# Reading a Nanobody Interface, One Replacement at a Time

The target was a DUF5678 domain-containing protein from Candidatus Desantisbacteria; the sequence shown may be only one domain of it. The binder was a nanobody, a single antibody domain that reaches its target mainly through three loops: CDR1, CDR2 and CDR3. Both chains are numbered sequentially from their first residue, so antibody numbering schemes do not apply.

The site combined helical residues, including Ala14, Ile17, Arg18, Leu21 and Val25, with a strand running from Leu62 to Pro66 and a tail around Cys75 to Leu77. It was largely nonpolar, with charged residues such as Arg18, Lys61 and Asp72 among the greasy ones. Every structure here is a model, and every effect on binding comes from a computed score of the interface, not from an experiment.

Target sequence: MTKPRKKSKRISNAEWIRRHLGELVDKHVGKYAIVANGEVFIGQDPVVLEEEAIRKHPGAKLTGLPIPRREDFQCAL

Starting binder sequence: QVQLVESGGGSVQAGGSLRLSCAASGSTFSLLLAGWFRQAPGKEREGVAALFTEDGRTYYANSVKGRFTVSLDNAKNTVYLQMNSLKPEDTALYYCAALALVKTDSGIEWFRDYWGQGTQVTVSA

Folding the sequences together gives this model.
């Protein structure tokens, strides 16, 4: 499993989130997600996630999402 | 920044219908999720209906399933709530909400909640 998938470098972090939103909501409600270079970091503390994402992807653009409930937009910002 | 403006509220007798509209405008933005909430006096705000913009998947509160339909017109950036077979218990202030990203080139960007001012729906027996 060493050959990279055709990398979606043209897919934005926001588009990644859009495509995976259903899964995030179903499995990770109330958590935070940060996306960098096609990799997602999920957890309860957005500061910790930001630090991890920056360490693994230095210089990358980061996009974050407070994961909502299906019927609910209550998100910590 | 994104602004949401609701319209279409009003008074109707039980069994009637109303259609709410929520126009989204502002700087360049990307909608992720849009939907409707409501709050009756003395009660907590509750989710009514939501729509994922990518695939159009919808979610409804059990109390409105089969009666309400949420939809999105991408060309107009407008979210609708069609409310049929209205009941007195549907009386509430209805809010449009959206989870959206305003595009920037700097730092970390976060999807944020944007909320409208609300539109009143009153259903008389």
């Amino acid at each position: 499993m060493t050959k990279p998938r055709k990398k979606s470098k043209r897919i934005s972090n926001a588009e990644w989130i859009r495509r995976h939103l259903g899964e995030l909501v179903d499995k990770h409600v109330g958590k935070y997600a940060i996306v960098a270079n096609g990799e997602v970091f999920i957890g309860q503390d957005p500061v910790v996630l930001e630090e991890e994402a920056i360490r693994k992807h230095p210089g990358a653009k980061l996009t974050g999402l407070p994961i909502p409930r299906r019927e609910d937009f209550q998100c910590a910002l | 920044q994104v602004q949401l403006v609701e319209s279409g509220g009003g008074s109707v007798q039980a069994g009637g219908s109303l259609r709410l509209s929520c126009a989204a405008s502002g700087s360049t933005f990307s909608l992720l999720l849009a939907g409707w909430f409501r709050q009756a006096p003395g009660k907590e705000r509750e989710g009514v209906a939501a729509l994922f913009t990518e695939d159009g998947r919808t979610y409804y509160a059990n109390s409105v399933k089969g009666r309400f339909t949420v939809s999105l017109d991408n060309a107009k950036n407008t979210v609708y709530l069609q409310m049929n077979s209205l009941k007195p218990e549907d009386t509430a202030l209805y809010y449009c909400a959206a989870l959206a990203l305003v595009k920037t080139d700097s730092g970390i960007e976060w999807f944020r909640d944007y909320w409208g001012q609300g539109t009143q729906v009153t259903v008389s027996a």

Each round made its replacements in the best design so far, which at first was the starting binder.

## Round 1: Positions 52 and 111

The replacements were Phe52→Tyr in CDR2 and Phe111→Leu in CDR3. Phe52 had packed against target Leu21 and Val25. Phe111 had lain against target Ala14, Ile17, Thr63 and Leu65, while its backbone paired with that of Gly64.

Per the run, this pair appeared to compromise predicted binding badly, so the starting binder remained the best design so far. The modelled pose shifted. Tyr52 had no steady contact, and Leu111 kept the Gly64 pairing but packed only on Leu65. Leucine is smaller than phenylalanine and has no ring, which may explain the thinner coverage, though the two replacements cannot be separated.

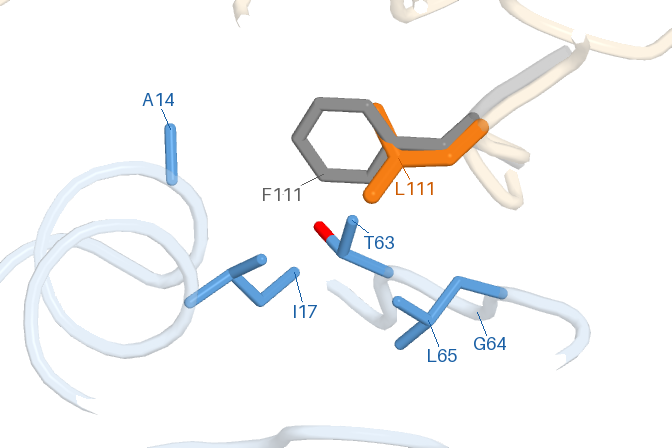
Phe111→Leu near target Ala14, Ile17, Thr63, Gly64 and Leu65, with the old side chain in gray, the new one in orange and the target's residues in blue. Each close-up shows one of several predicted models, with close polar atoms joined by dashes; a bond that most other predictions lack is treated as absent in the text.

## Round 2: Positions 31 and 50

Next came Leu31→Gly in CDR1 and Ala50→Val in CDR2. Leu31 had made only slight contact with target Arg18, and Ala50 had packed on target Phe73.

Carrying both replacements, the modelled complex appeared less stable than the best design so far, which was kept. The pose moved again: Gly31 touched nothing steadily, and Val50 sat against Ala76 instead of Phe73. Binder Arg45 and Asp55 gained salt bridges with target Asp72 and Arg18, yet the prediction still fell. The contacts do not show why.

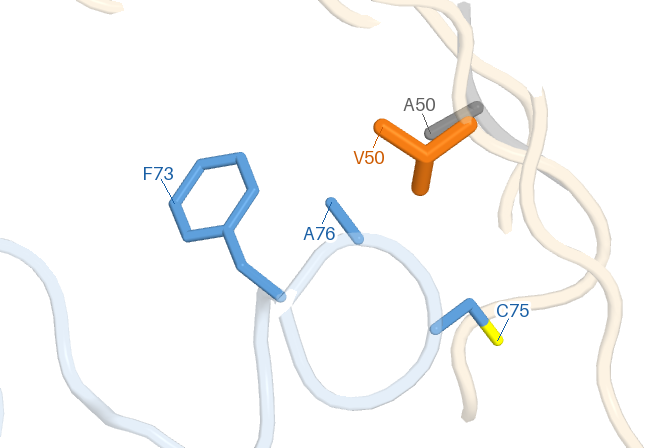
Ala50→Val near target Phe73, Cys75 and Ala76, with the old binder laid onto the new pose.

## Round 3: Positions 50 and 112

Here Ala50→Ser was paired with Arg112→Gly in CDR3. Ala50 had again been resting on target Phe73, while Arg112 had no steady contact with the target.

Together, the two were expected to lower affinity for the target, and the best design so far was unchanged. After another shift in pose, Ser50 only grazed Cys75 and Ala76, and Gly112 still touched nothing steadily. Binder Leu99 gained packing on Phe73, but Leu32 lost its contact with Ile17. With the whole pose moving, the drop cannot be pinned on either position.

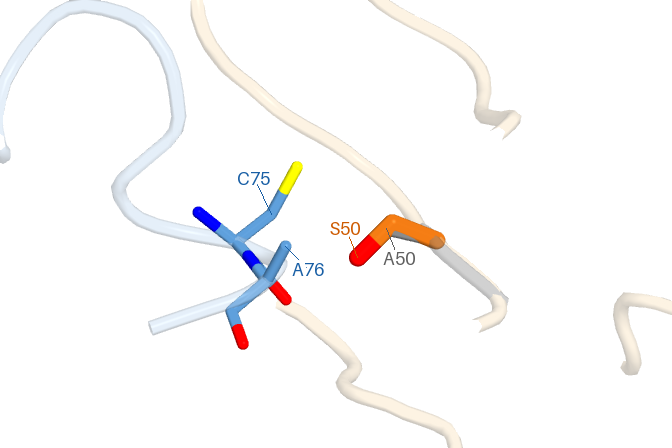
Ala50→Ser near target Cys75 and Ala76, with the old binder laid onto the new pose.

## Round 4: Positions 54 and 111

This round joined Glu54→Leu in CDR2 to Phe111→Ile in CDR3. Glu54 had packed on target Arg18. Phe111 still held its place over Ala14, Ile17, Thr63 and Leu65, with its backbone paired to Gly64.

Applied to this binder, the replacements yielded a much looser predicted binder, and the best design so far stayed in place. The model could not settle on a trustworthy arrangement, so no new contacts can be read from it. Isoleucine, like the leucine of round 1, lacks an aromatic ring, which may have mattered; the change at 54 may have contributed too.

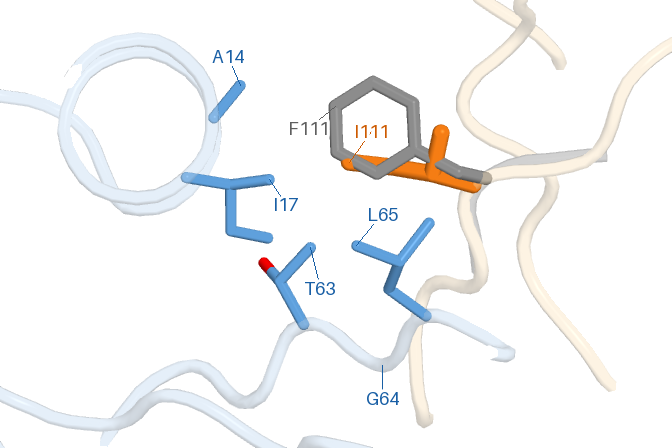
Phe111→Ile near target Ala14, Ile17, Thr63, Gly64 and Leu65.

## Round 5: Positions 103 and 107

Two more CDR3 positions changed: Lys103→Leu and Gly107→Arg. Lys103 had made no steady contact, and Gly107 had only brushed target Leu62.

Per the run, this pair appeared to boost predicted binding, and the design carrying it became the best design so far. Leu103 now lightly touched Ala14, while the backbone of Arg107 paired with that of Leu62. Elsewhere, Phe52 reached Phe73 and the backbone of Thr53 hydrogen-bonded to Arg18, although Ser30 lost its own hydrogen bond to Arg18. Nonpolar leucine is a plausible neighbor for Ala14, but the pose shifted and the gain belongs to the pair.

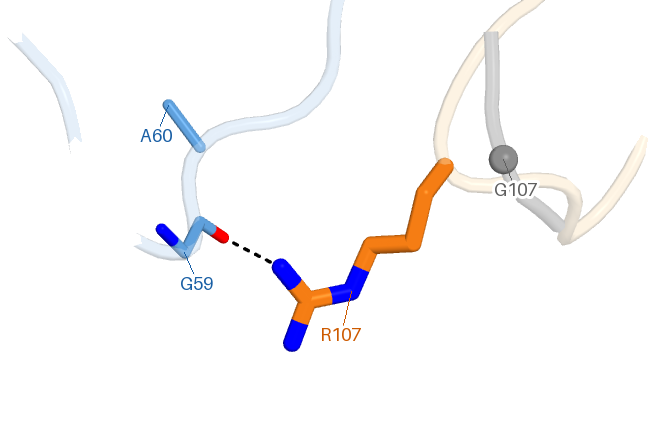
Gly107→Arg near target Gly59 and Ala60.

## Round 6: Positions 54 and 111

The replacements were Glu54→His and Phe111→Trp. Glu54 had been packing on target Arg18, and Phe111 had kept its contacts with Ala14, Ile17, Thr63 and Leu65 along with the Gly64 pairing.

Carrying these two, the modelled complex appeared far less stable than the best design so far, which was retained. Even so, His54 still packed on Arg18, and Trp111 gave up only Thr63. Binder Leu32 lost Ile17 and Leu65, while Ser30 recovered a hydrogen bond to Arg18. These modest changes do not account for so large a predicted fall.

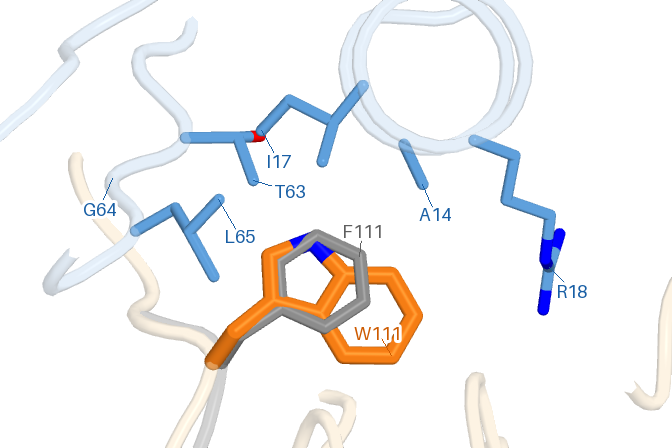
Phe111→Trp near target Ala14, Ile17, Arg18, Thr63, Gly64 and Leu65.

## Round 7: Positions 33 and 99

Leu33→Asn in CDR1 was tried with Leu99→Ile in CDR3. Leu33 had packed on target Phe73, and Leu99 on target Leu65 and Pro68.

The combination was expected to leave affinity for the target intact, and the best design so far was not replaced. Asn33 moved its contact to Cys75, and Ile99 kept Pro68 but lost Leu65. Ser30 and the backbone of Leu31 gained hydrogen bonds to Arg18, which may have offset the lost nonpolar packing.

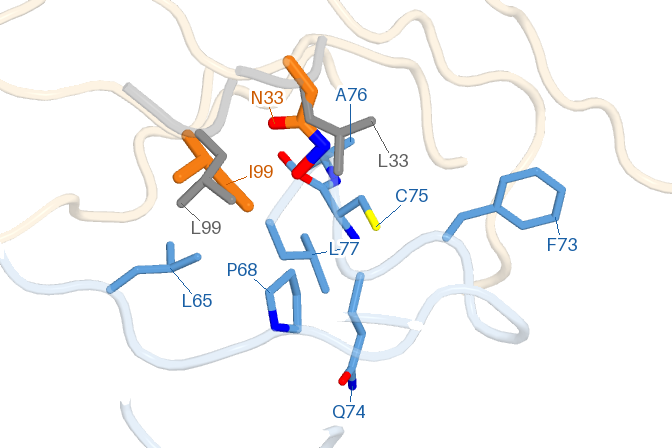
Leu33→Asn and Leu99→Ile near target Leu65, Pro68, Phe73 and Cys75.

## Round 8: Positions 32 and 109

Leu32→Phe in CDR1 came with Glu109→Leu in CDR3. Leu32 had packed on target Ile17, Arg18, Leu21 and Leu65. Glu109 had formed a salt bridge with target Lys61, and its backbone had paired with Leu62 and Gly64.

Applied to this binder, the pair yielded a looser predicted binder, so the best design so far carried on unchanged. The pose shifted, leaving Phe32 on Ala14 and Arg18. Leu109 preserved the backbone pairing but not the salt bridge, since leucine has no charge to offer Lys61. That loss is a likely contributor, alongside whatever the bulkier Phe32 did.

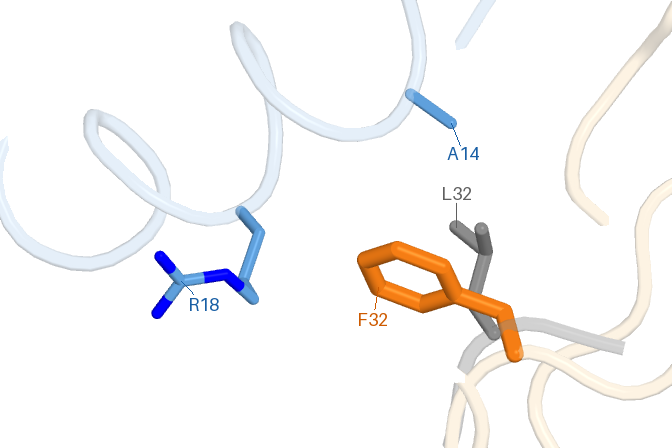
Leu32→Phe near target Ala14 and Arg18, with the old binder laid onto the new pose.

## Round 9: Positions 101 and 111

Both replacements fell in CDR3: Leu101→His and Phe111→Asn. Leu101 had packed on target Thr63, and Phe111 still covered Ala14, Ile17, Thr63 and Leu65 while pairing with Gly64.

Per the run, the two appeared to compromise predicted binding, and the best design so far stood. His101 touched Ala14 as well as Thr63. Asn111 kept the backbone pairing and added a side-chain hydrogen bond to the backbone of Gly64, but packed only on Leu65. Asparagine is smaller and more polar than phenylalanine, so it probably covered this nonpolar patch less well.

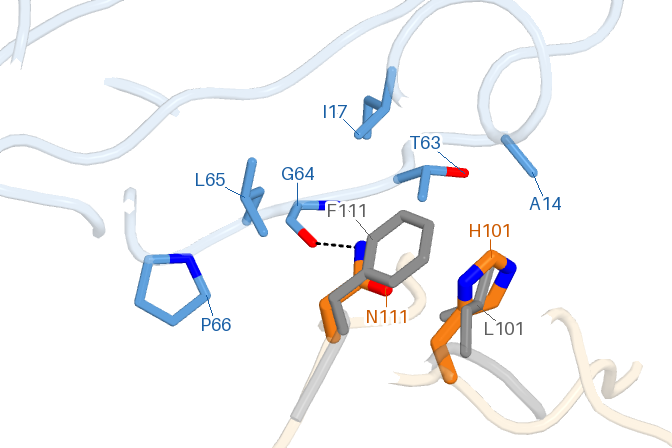
Leu101→His and Phe111→Asn near target Ala14, Ile17, Thr63, Gly64 and Leu65.

## Round 10: Positions 99 and 111

Phe111→Trp returned, this time beside Leu99→Met. Leu99 had packed on target Leu65 and Pro68; Phe111 had its usual contacts with Ala14, Ile17, Thr63, Leu65 and Gly64.

Carrying this pair, the modelled complex appeared as stable as the best design so far, which was kept. Met99 added Pro66 to its contacts. Trp111 again held Ala14, Ile17, Leu65 and the Gly64 pairing without Thr63. Tryptophan, being large and aromatic, can plausibly stand in for phenylalanine here, so its presence alone does not explain round 6.

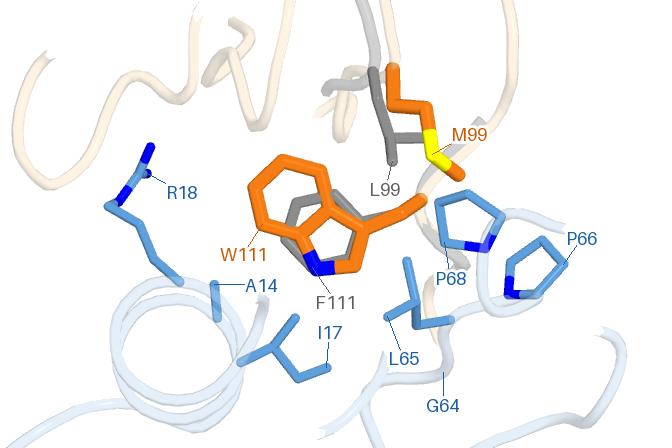
Leu99→Met and Phe111→Trp near target Ala14, Ile17, Leu65, Pro66 and Pro68.

## Round 11: Positions 30 and 104

Ser30→Val in CDR1 was combined with Thr104→Ser in CDR3. Ser30 had come only lightly against target Ala14, while the backbone of Thr104 had hydrogen-bonded to target Lys61.

Together, they were expected to raise affinity for the target, and the resulting design became the best design so far. Val30 packed properly on Ala14, and Ser104 kept the backbone hydrogen bond. Glu109 also gained a hydrogen bond to Thr63, while Leu101 lost its packing there. A nonpolar valine suits Ala14 better than a polar serine, a likely part of the gain.

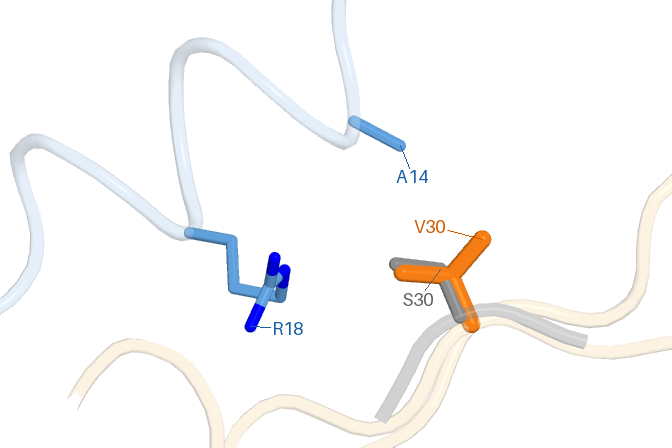
Ser30→Val near target Ala14 and Arg18.

## Round 12: Positions 32 and 54

The replacements were Leu32→Ala and Glu54→Gly. Leu32 had packed on target Ile17, Arg18, Leu21 and Leu65, and Glu54 on target Arg18 and Arg19.

Applied to this binder, they yielded a tighter predicted binder, which became the best design so far. Ala32 kept only Arg18, and Gly54 barely met the two arginines. Direct contact was therefore lost at both positions, but neighbors gained: Val30 packed on Arg18, Phe37 on Phe73 and Phe52 on Gly22. The smaller side chains may have given those neighbors room.

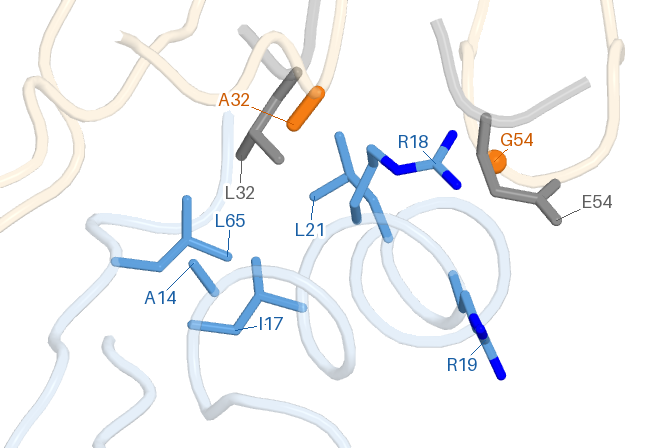
Leu32→Ala and Glu54→Gly near target Ala14, Ile17, Arg18, Arg19, Leu21 and Leu65.

## Round 13: Positions 107 and 110

In CDR3, Arg107→Trp joined Trp110→Ser. The backbone of Arg107 had paired with target Leu62. Trp110 had covered target Tyr32, Ile34, Pro46, Gly64, Leu65 and Pro66.

Per the run, the pair appeared to compromise predicted binding, leaving the best design so far as it was. Trp107 maintained the backbone pairing. Ser110 made a side-chain hydrogen bond to the backbone of Gly64 but lost all that packing. Serine is too small to cover what tryptophan covered, the likeliest reason for the decline.

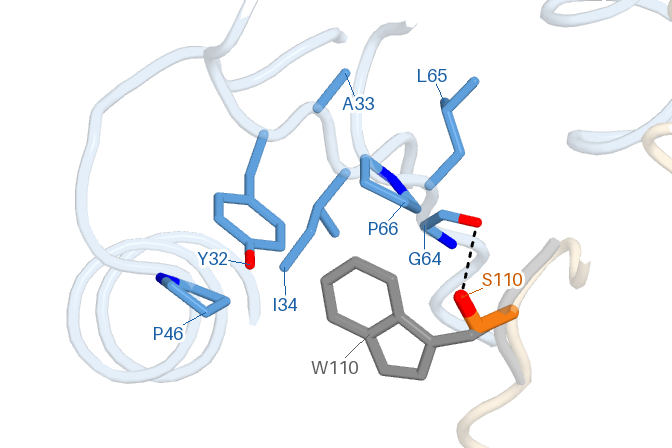
Trp110→Ser near target Tyr32, Ile34, Pro46, Gly64, Leu65 and Pro66.

## Round 14: Positions 52 and 59

Two CDR2 aromatics changed: Phe52→Gln and Tyr59→Trp. Phe52 had packed on target Leu21, Gly22 and Val25, and Tyr59 on target Leu77.

Carrying both, the modelled complex appeared as stable as the best design so far, which was not replaced. Gln52 hydrogen-bonded to Arg70, and Trp59 packed on Arg70 and Glu71. Ala32 and Thr53 lost contacts with Arg18. The new contacts around Arg70 may have balanced those losses.

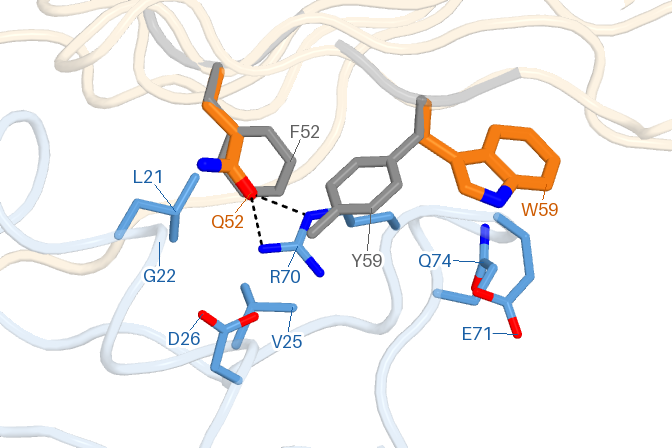
Phe52→Gln and Tyr59→Trp near target Leu21, Gly22, Val25, Arg70 and Glu71.

## Round 15: Positions 52 and 113

Phe52→Gly was paired with Asp113→Asn in CDR3. Phe52 had packed on target Leu21, Gly22 and Val25, while Asp113 had no steady contact.

The two were expected to leave affinity for the target intact, and the best design so far remained. Neither Gly52 nor Asn113 touched the target steadily, and Ala32 also lost Arg18. Glycine has no side chain to replace the phenylalanine packing, so that packing may have counted for little in this design.

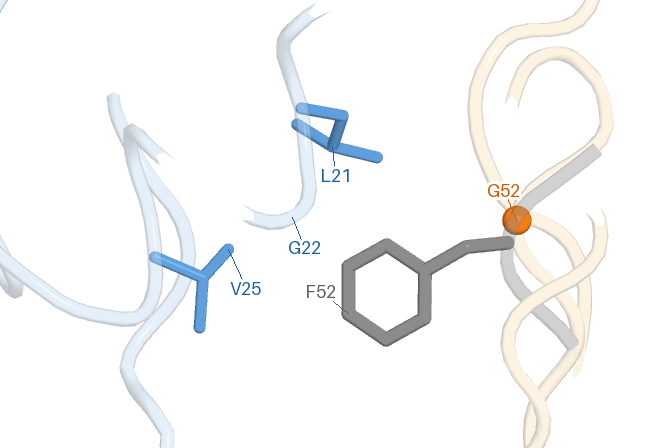
Phe52→Gly near target Leu21, Gly22 and Val25.

## Round 16: Positions 55 and 104

Asp55→Glu in CDR2 accompanied Ser104→Asp in CDR3. Asp55 had barely reached target Gly22, and the backbone of Ser104 had hydrogen-bonded to target Lys61.

Applied to this binder, the pair yielded a predicted binder equivalent to the best design so far, which stayed. The longer Glu55 formed a side-chain hydrogen bond to the backbone of Gly22. Asp104 kept its backbone bond to Lys61, a contact that does not directly use the side chain and so may tolerate the change.

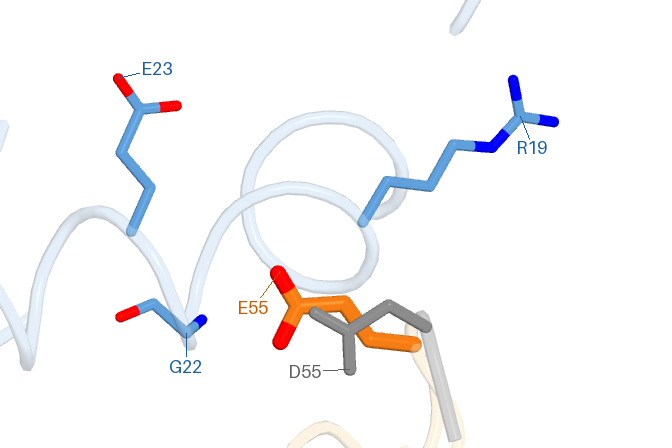
Asp55→Glu near target Arg19, Gly22 and Glu23.

## Round 17: Positions 50 and 59

Ala50→Tyr and Tyr59→Leu both lay in CDR2. Ala50 had packed on target Phe73, and Tyr59 on target Leu77.

Per the run, these replacements appeared to be neutral for predicted binding, and the best design so far was retained. Tyr50 exchanged Phe73 for a side-chain hydrogen bond to the backbone of Glu71, and Leu59 packed on Arg70. Binder Arg57 lost its packing on Gly22. The new contacts may simply have offset the old.

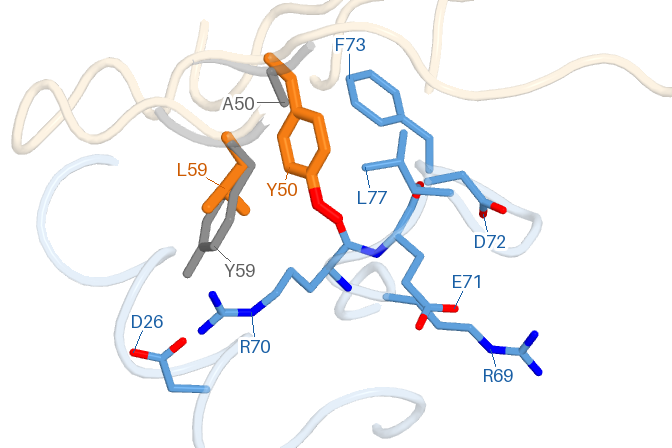
Ala50→Tyr and Tyr59→Leu near target Arg70, Glu71, Phe73 and Leu77.

## Round 18: Positions 32 and 107

Ala32→Arg in CDR1 was tried with Arg107→Ser in CDR3. Ala32 had packed on target Arg18, and the backbone of Arg107 had paired with target Leu62.

Carrying them, the modelled complex appeared far less stable than the best design so far, which was kept. Arg32 packed on Arg18 and made a side-chain hydrogen bond to the backbone of Ala14, while Ser107 kept its backbone pairing. Val30, however, lost both Ala14 and Arg18. Placing one positive charge beside another is unfavorable, which may have contributed.

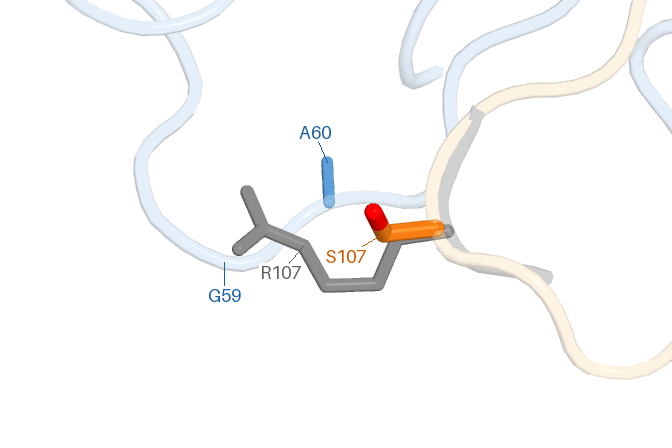
Arg107→Ser near target Gly59 and Ala60.

## The Final Design

The overall best was the design from round 12, carrying Ser30→Val, Leu32→Ala, Glu54→Gly, Lys103→Leu, Thr104→Ser and Gly107→Arg. Its predicted binding was far better than that of the starting binder, with a confidently modelled interface.

Final binder sequence: QVQLVESGGGSVQAGGSLRLSCAASGSTFVLALAGWFRQAPGKEREGVAALFTGDGRTYYANSVKGRFTVSLDNAKNTVYLQMNSLKPEDTALYYCAALALVLSDSRIEWFRDYWGQGTQVTVSA

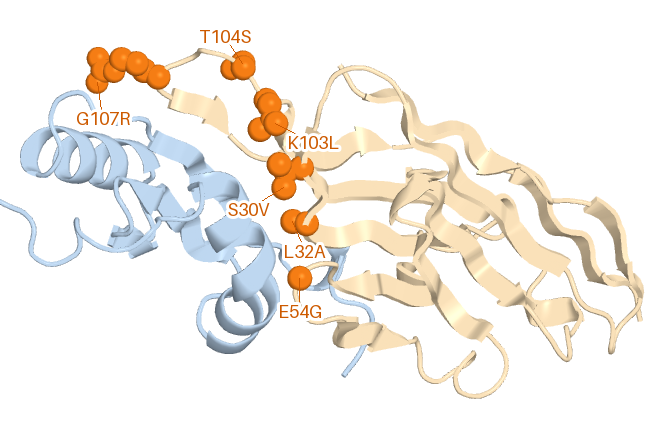
The whole final complex, with the target in pale blue, the binder in pale orange and the side chains that differ from the start as orange spheres.

## What This Target Wants from a Binder

The predictions favor a CDR3 that pairs its backbone with the target's Leu62 to Gly64 strand and lays large aromatic side chains over the nonpolar surface around it. At 111, phenylalanine is the safest choice: leucine, isoleucine and asparagine all came with losses, while tryptophan had mixed results. At 110, the one test favored keeping tryptophan. At 109, glutamate suits Lys61, though its only replacement was tested alongside another change.

In CDR1, the predictions favor a small nonpolar residue at 30, facing Ala14, and a small one at 32. Phenylalanine and especially arginine at 32 accompanied losses, and a positive charge next to Arg18 is best avoided. In CDR2, glycine at 54 belonged to a favorable pair.

Other positions looked more forgiving. In the later design, 52 and 59 accepted quite different side chains, as did 33 and 99 in an earlier one. Position 50 gave no clear rule. At 104, the useful contact came from the backbone, so the side chain seemed freer to vary. Leucine at 103 and arginine at 107 arrived together, and their separate worth remains unknown. Since every round changed two residues at once, these lessons are best treated as leads for single-replacement tests.